# Designing a minibinder against ribonuclease VapC

Our target is ribonuclease VapC from Polaromonas sp.

Target sequence: MLPDTNILVAAYRSDHVHHASASQWLKRYLDEAAESQRLVLPMQVVSGFMRLVTNARIFSNATPFAQAVEFIDWLLSDPKVQLLGSSSEWPAMRQLVIDKQLAANHIPDAWLAALAISLSEPFVTFDKGFRQLLPRSLLVLLPS

Starting binder: SAERARLIEQLRERFVAEDPDEFDRALAAFPNFLEAVRRRYEQGGDLVLDIGARYFRNVYRAQ

Computed backbone of the complex, before any changes:
Amino acid sequence: MLPDTNILVAAYRSDHVHHASASQWLKRYLDEAAESQRLVLPMQVVSGFMRLVTNARIFSNATPFAQAVEFIDWLLSDPKVQLLGSSSEWPAMRQLVIDKQLAANHIPDAWLAALAISLSEPFVTFDKGFRQLLPRSLLVLLPS
Amino acid sequence: SAERARLIEQLRERFVAEDPDEFDRALAAFPNFLEAVRRRYEQGGDLVLDIGARYFRNVYRAQ
């Protein structure tokens, strides 16, 4: 499974409105996933996590950078968790752009969707807008 | 303290030890781990315990 940035932020921050949903999902997935299943963390998702949790304009008790790094390191210690540096998502991305009527602000989401398609990994998000980009078999919507 | 004792027992429950003494050996080998969890527990709550215990087990067994 490939989580959206906000899934990681909500899971880590107990003061996030969706904390219960995201943290429960992450715990259950890591506990119950088969050896063949993965938690895939793309660089853009990790980058977004680190930027958001450290932002004092978003969180009144912002996460120190060292603690945000250590949380990612703790996740990566599990052999089912994979940090993804690059992939072959461009063919899926170009096809989404050709087939869909995307606005310019949909492009970041389209890249995540293209990555999920190229890897055949279900994408996990709170955002119902991903129904536009992904087949039902590749989309896991958490309650919001 | 009572808080420290509670965190130790919550981590022990999550560690999934291979033998009855493994957690205590791991905690002795990594004396700073409990403080690392305590600092992060304030922001992440029980998820920090779950992910932290998993990390701790993996690091101890890899040495």

All structures and binding changes here are computed predictions, not laboratory measurements.

## The loops and the nonpolar patch

We begin with two substitutions in the binder, Q43F and L47D. Q43 hydrogen-bonds to target loop residues R13, S14, N61 and T63, while L47 rests against the target's A11, S23, L26 and F71. Predicted binding is greatly reduced, so the starting binder remains our best so far, the incumbent. The variant has no reliable placement on the target. Phenylalanine cannot make glutamine's side-chain hydrogen bonds, and aspartate brings charge to a largely nonpolar patch, so either could be responsible.

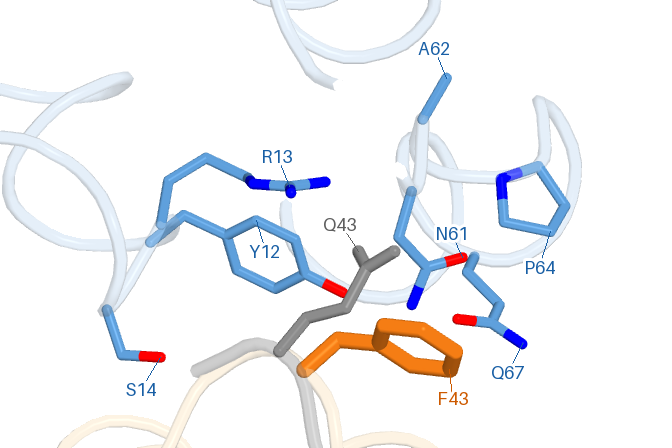
Q43F, overlaid on the earlier design's pose, with the old side chain gray, the new one orange and target residues including R13, S14 and N61 blue. Only one of the repeated predictions is pictured each time, with dashes for its possible hydrogen bonds; only those that persist from model to model count as bonds in the text.

Next we take F33Y, R40F and L47Q. The binder's F33 only grazes target W74, its R40 lies along target Q67 and W74 and forms a salt bridge with E70, and its L47 occupies that nonpolar patch. The design scores far below the incumbent. Again there is no dependable pose to inspect. Both designs so far make position 47 polar, which is suspicious, although neither tests that alone.

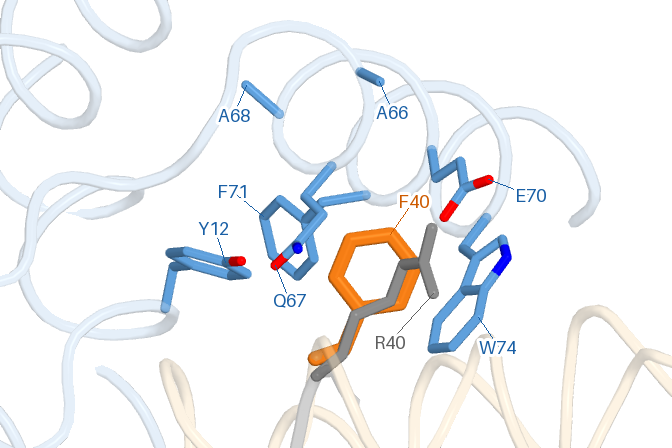
R40F beside target Q67, E70 and W74.

## Around the target's W74

Now consider F33I and F56L. F33 brushes target W74, and F56 has no lasting contact with the target. This pair is predicted to boost binding, and it becomes the incumbent. The binder's I33, A36 and V37 now all sit against target W74, and its E42 gains a backbone hydrogen bond to target S14. A snugger fit around the tryptophan may explain the gain, but we cannot exclude an indirect effect of F56L.

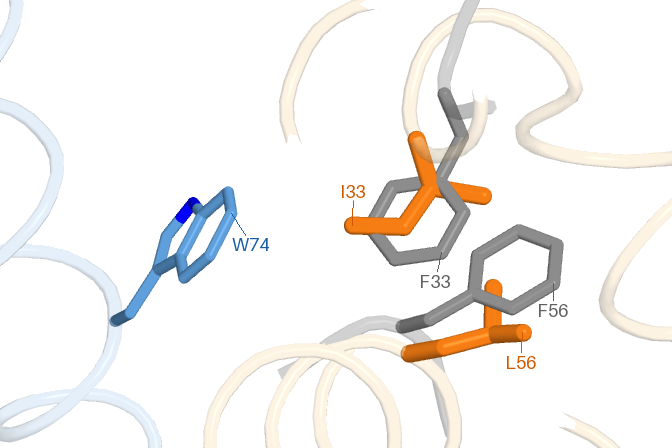
F33I and F56L, shown with target W74.

To this incumbent we add V48A, I51F and R57Y. I51 nestles among target F71, W74 and L75, whereas V48 only skims target Y12 and W74, as R57 does target D78. Computed binding goes down, and we keep none of them. F51 retains target L75 but trades F71 and W74 for L26 and L30. A48 still skims the tryptophan, and Y57 finds no regular partner. Perhaps the larger ring at 51 cannot fit where isoleucine does.

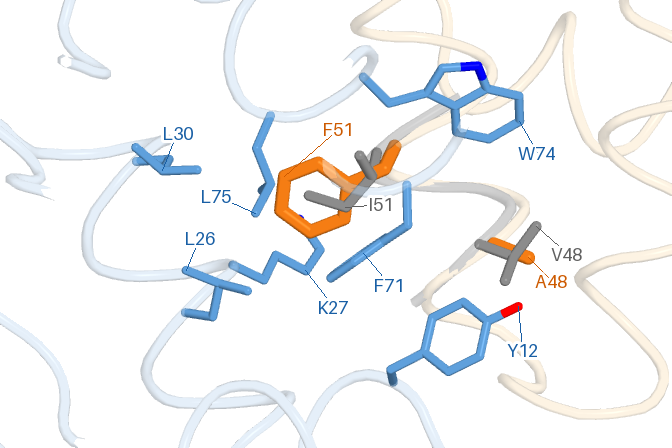
I51F and V48A among target L26, L30, F71, W74 and L75.

## The aspartate pair and the loop edge

What about I33F with R54E? I33 leans on target W74. R54 forms salt bridges with target D31 and D78 and hydrogen-bonds to the backbone of target L30. The design is predicted to bind far worse and is set aside. No trustworthy pose emerges, but I33F merely restores the starting residue, so the likelier cause is a negative charge facing two aspartates.

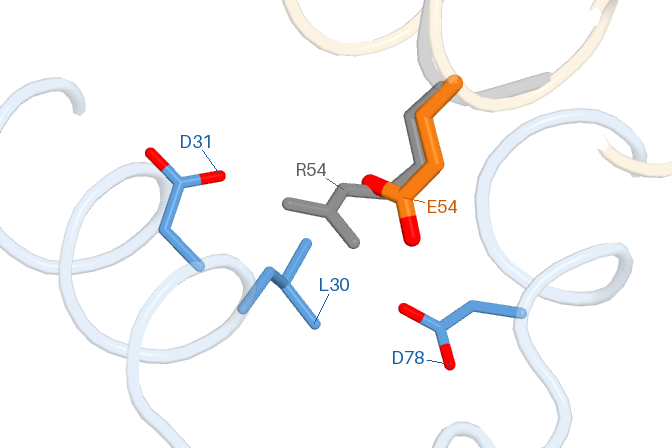
R54E near target L30, D31 and D78.

The next design pairs E42S with V48A. E42 makes a backbone hydrogen bond to target S14, and V48 lightly touches target Y12 and W74. Predicted binding is essentially unchanged, and the incumbent stays. S42 has no persistent contact, while A48 remains at the fringe of the tryptophan. Neither original side chain seems essential, which shifts suspicion for the earlier V48A design toward I51F or R57Y.

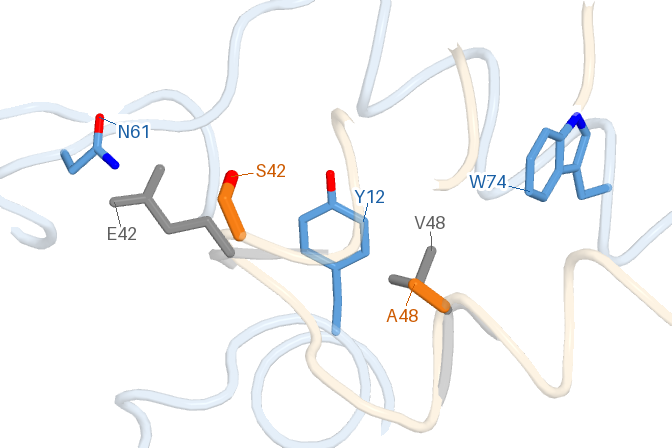
E42S and V48A with target Y12, N61 and W74.

We move to Q43I, I51Q and R57K. Q43 holds the hydrogen bonds to the target's loops, I51 contacts target F71, W74 and L75, and R57 just reaches target D78. This design scores below the incumbent and is dropped. I43 keeps the backbone bonds to target S14 but loses the hydrogen bonds to R13, N61 and T63. Q51 makes only glancing contacts, and K57 no steady ones. Plausibly, we have mismatched polarity at both 43 and 51.

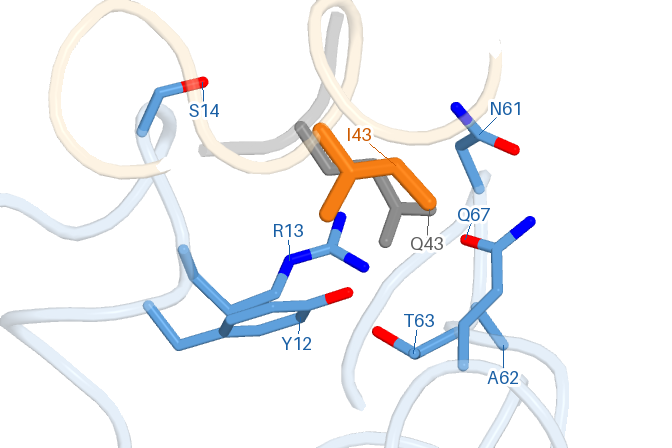
Q43I beside target Y12, R13, S14, N61 and T63.

Now take A36E and Q43R. A36 sits against target W74, and Q43's partners include target R13 and T63. Computed binding goes down sharply, leaving the incumbent in place. E36 still meets the tryptophan, and R43 spreads along the target loop from N61 to P64, but it also brings its positive charge close to target R13. Repulsion there, or the cost of a glutamate against a nonpolar ring, may outweigh the added contact.

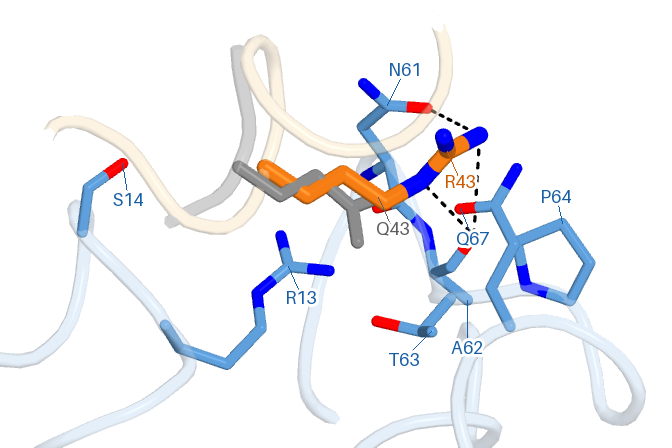
Q43R with target R13, S14 and the loop from N61 to P64.

Here we combine E42D, G44A and R54I. E42 bonds to target S14 through the backbone, G44 hovers near target A11, Y12, S14 and H19, and R54 bridges the target's two aspartates. Predicted binding is greatly reduced, and the design is discarded. D42 only brushes target S14, while A44 gains contact and a backbone hydrogen bond with target Y12. I54 cannot form salt bridges and hardly reaches its neighbours, which is probably the main cost.

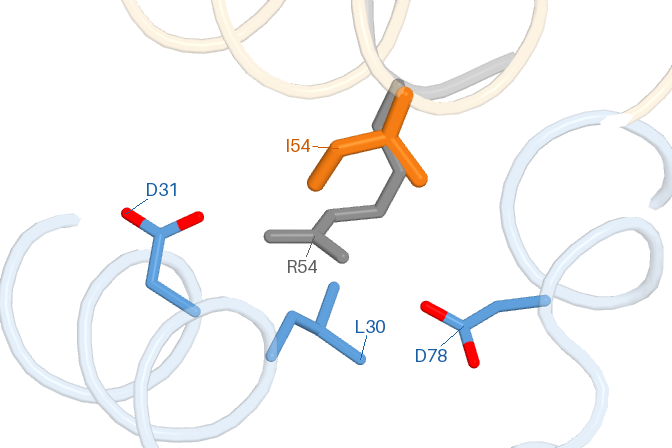
R54I facing target L30, D31 and D78.

## Between the target's Y12 and E70

Our next pair is R40T and R54I. R40 contacts target Q67, E70 and W74, and R54 engages target L30, D31 and D78. The design is predicted to bind much worse, so the incumbent stands. T40 settles against target Y12, and the binder's R39 takes over the salt bridge to target E70. Nothing replaces the bridges lost at 54. Every design that removes this arginine has fallen steeply, suggesting that its charge pairing matters.

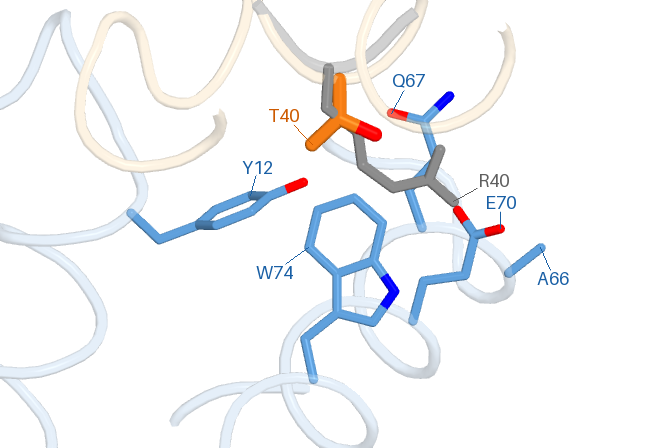
R40T among target Y12, Q67, E70 and W74.

Now we put together I33F, R40T and G44A. I33 rests on target W74, R40 pairs with target E70, and G44 makes only faint contacts around target Y12. Predicted binding is greatly improved, and all three substitutions enter the incumbent. F33 lies against the tryptophan, and the binder's T40, Q43 and A44 gather around target Y12. A44 also makes backbone hydrogen bonds to target Y12 and H19, while binder R39 and D50 form salt bridges with target E70 and K27, respectively.

The closer fit around the tyrosine is a likely explanation, though no single substitution can claim the gain. Notice that R40T and G44A each appeared earlier alongside R54I, which may have masked their value.

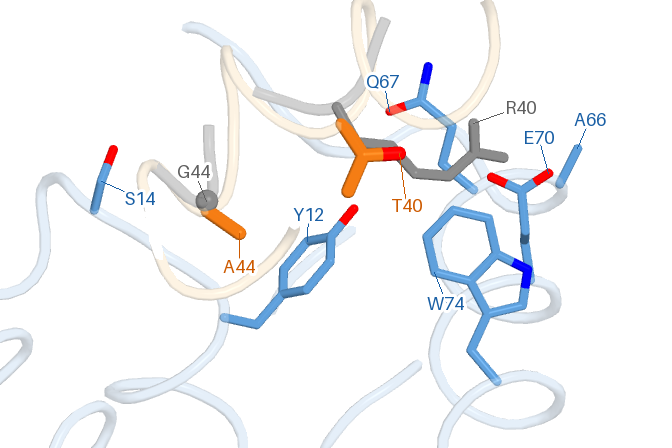
R40T and G44A with target Y12, S14, E70 and W74.

## Along the target's helices

From here we try A36S, L47A and Y55E. A36 touches target W74, L47 covers target A11, S23, L26 and F71, and Y55 lies across target W74 and S77. The design scores far below the new incumbent and is not kept. Its placement is too uncertain to read contacts from. All three substitutions reduce nonpolar character at the interface, so lost packing is a reasonable guess.

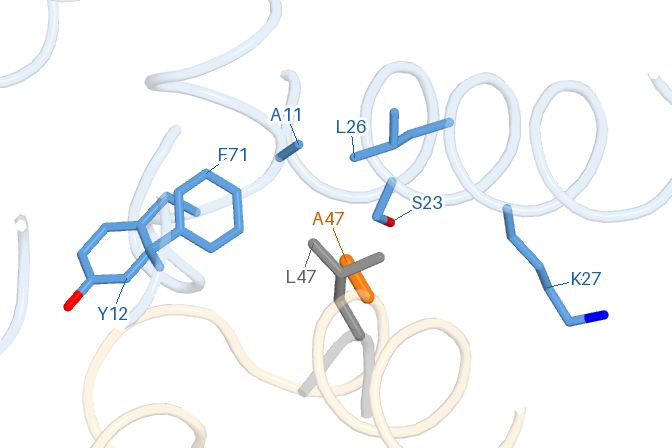
L47A near target A11, S23, L26 and F71.

Then come F33A and D50N. F33 contacts target W74, and D50 has a salt bridge to target K27. The pair is predicted to diminish binding, so we leave it behind. A33 no longer holds on to the tryptophan, and N50 still touches the lysine but has no charge to pair with it. Either loss could account for the decline.

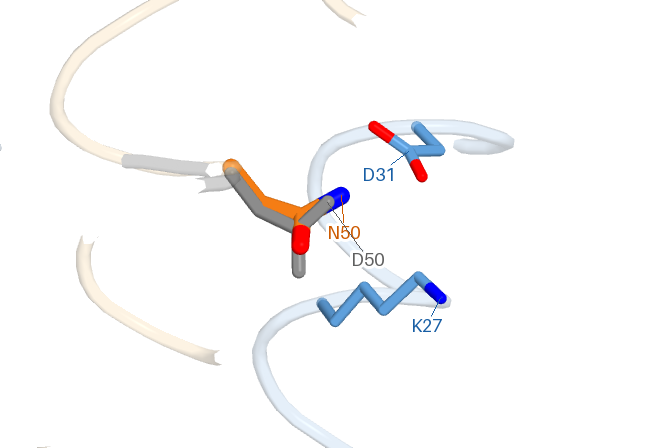
D50N beside target K27 and D31.

Consider Q43K with L47F. Q43 hydrogen-bonds to target R13 and T63, among others, and L47 fills the nonpolar patch. Computed binding goes down, and the incumbent holds. F47 keeps the same neighbours as leucine. K43 gains a hydrogen bond to target Q67 but gives up those to R13, N61 and T63, and the binder's A44 loses its hold on target Y12. Disturbed loop contacts look like the problem, although the bulkier ring may contribute.

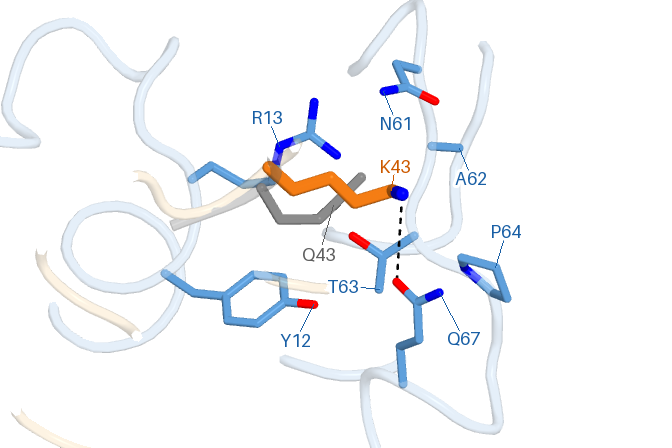
Q43K among target Y12, R13, N61, T63 and Q67.

We turn to V37F and L47I. V37 sits on target W74, and L47 spans target A11, S23, L26 and F71. The design is predicted to bind worse, and neither substitution is retained. F37, despite its size, only grazes the tryptophan. I47 meets target S23 and K27 but loses A11, L26 and F71. Both replacements are hydrophobic, so shape appears to matter as well as polarity.

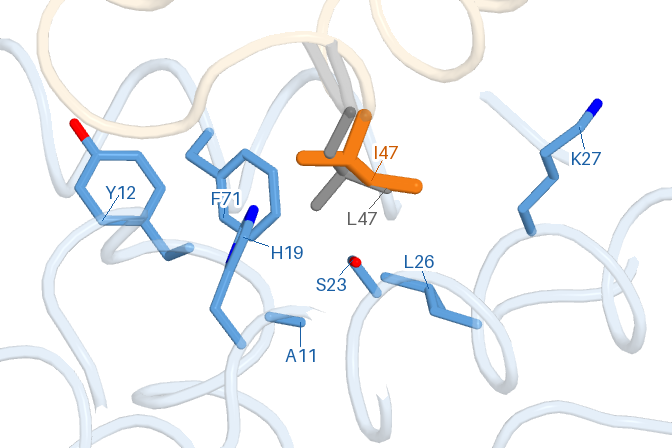
L47I with target A11, S23, L26, K27 and F71.

Now we try T40Q and Y41K. T40 rests against target Y12, while Y41 has no regular contact with the target. Computed binding goes up, and this design becomes the incumbent. Q40 hydrogen-bonds to target Y12, E70 and the backbone of Q67, while lying against Y12 and W74. The binder's V48 also shifts from target W74 to F71. Glutamine's longer reach and its amide, which both donates and accepts hydrogen bonds, probably suit this site. K41 makes no steady contact, though it could help indirectly.

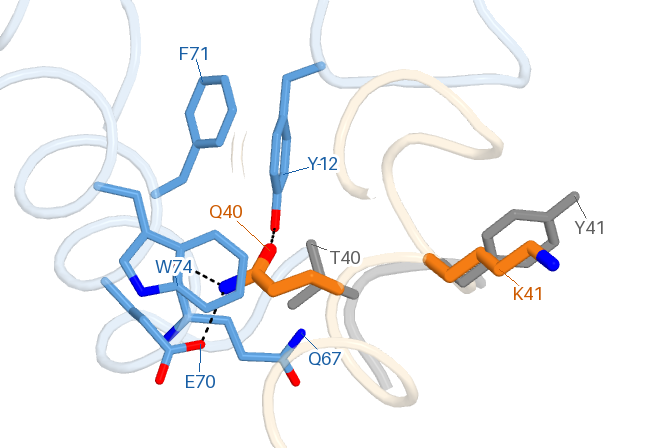
T40Q and Y41K with target Y12, Q67, E70 and W74.

## The interface as a whole

That design is our best overall. It carries R40Q, Y41K, G44A and F56L relative to the start, is predicted to bind far better, and has a confidently modelled interface.

Final binder: SAERARLIEQLRERFVAEDPDEFDRALAAFPNFLEAVRRQKEQAGDLVLDIGARYLRNVYRAQ

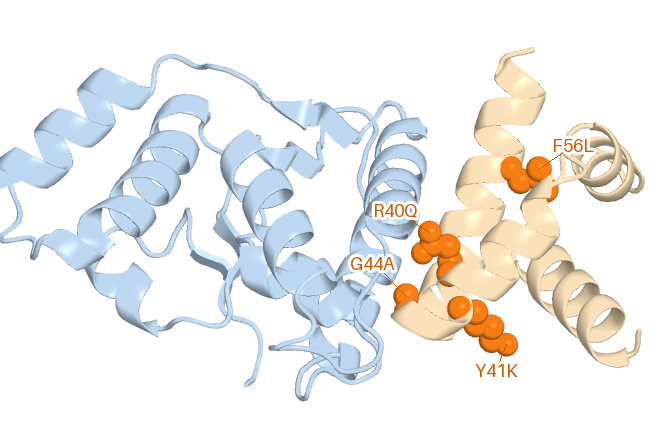
The final complex, with the target pale blue, the binder pale orange and side chains that differ from the start as orange spheres.

So what does this target want? Since substitutions always come in groups here, our conclusions about single positions are inferences. The predictions favor a well-fitted nonpolar centre, with leucine at binder position 47 and isoleucine at 51 against target F71, and binder F33, A36, V37 and Y55 around target W74. Near target Y12 and the loops, they favor glutamine at binder positions 40 and 43 for hydrogen bonding, and alanine at 44 for close packing. They also favor complementary charges, above all binder R54 against target D31 and D78, and more tentatively binder D50 against target K27.

Binder positions 42 and 48 appear more forgiving. Elsewhere, the predictions argue against removing or reversing the charge at 54, putting hydrophobic or positive side chains at 43, and making 47 or 51 polar or changing their shape.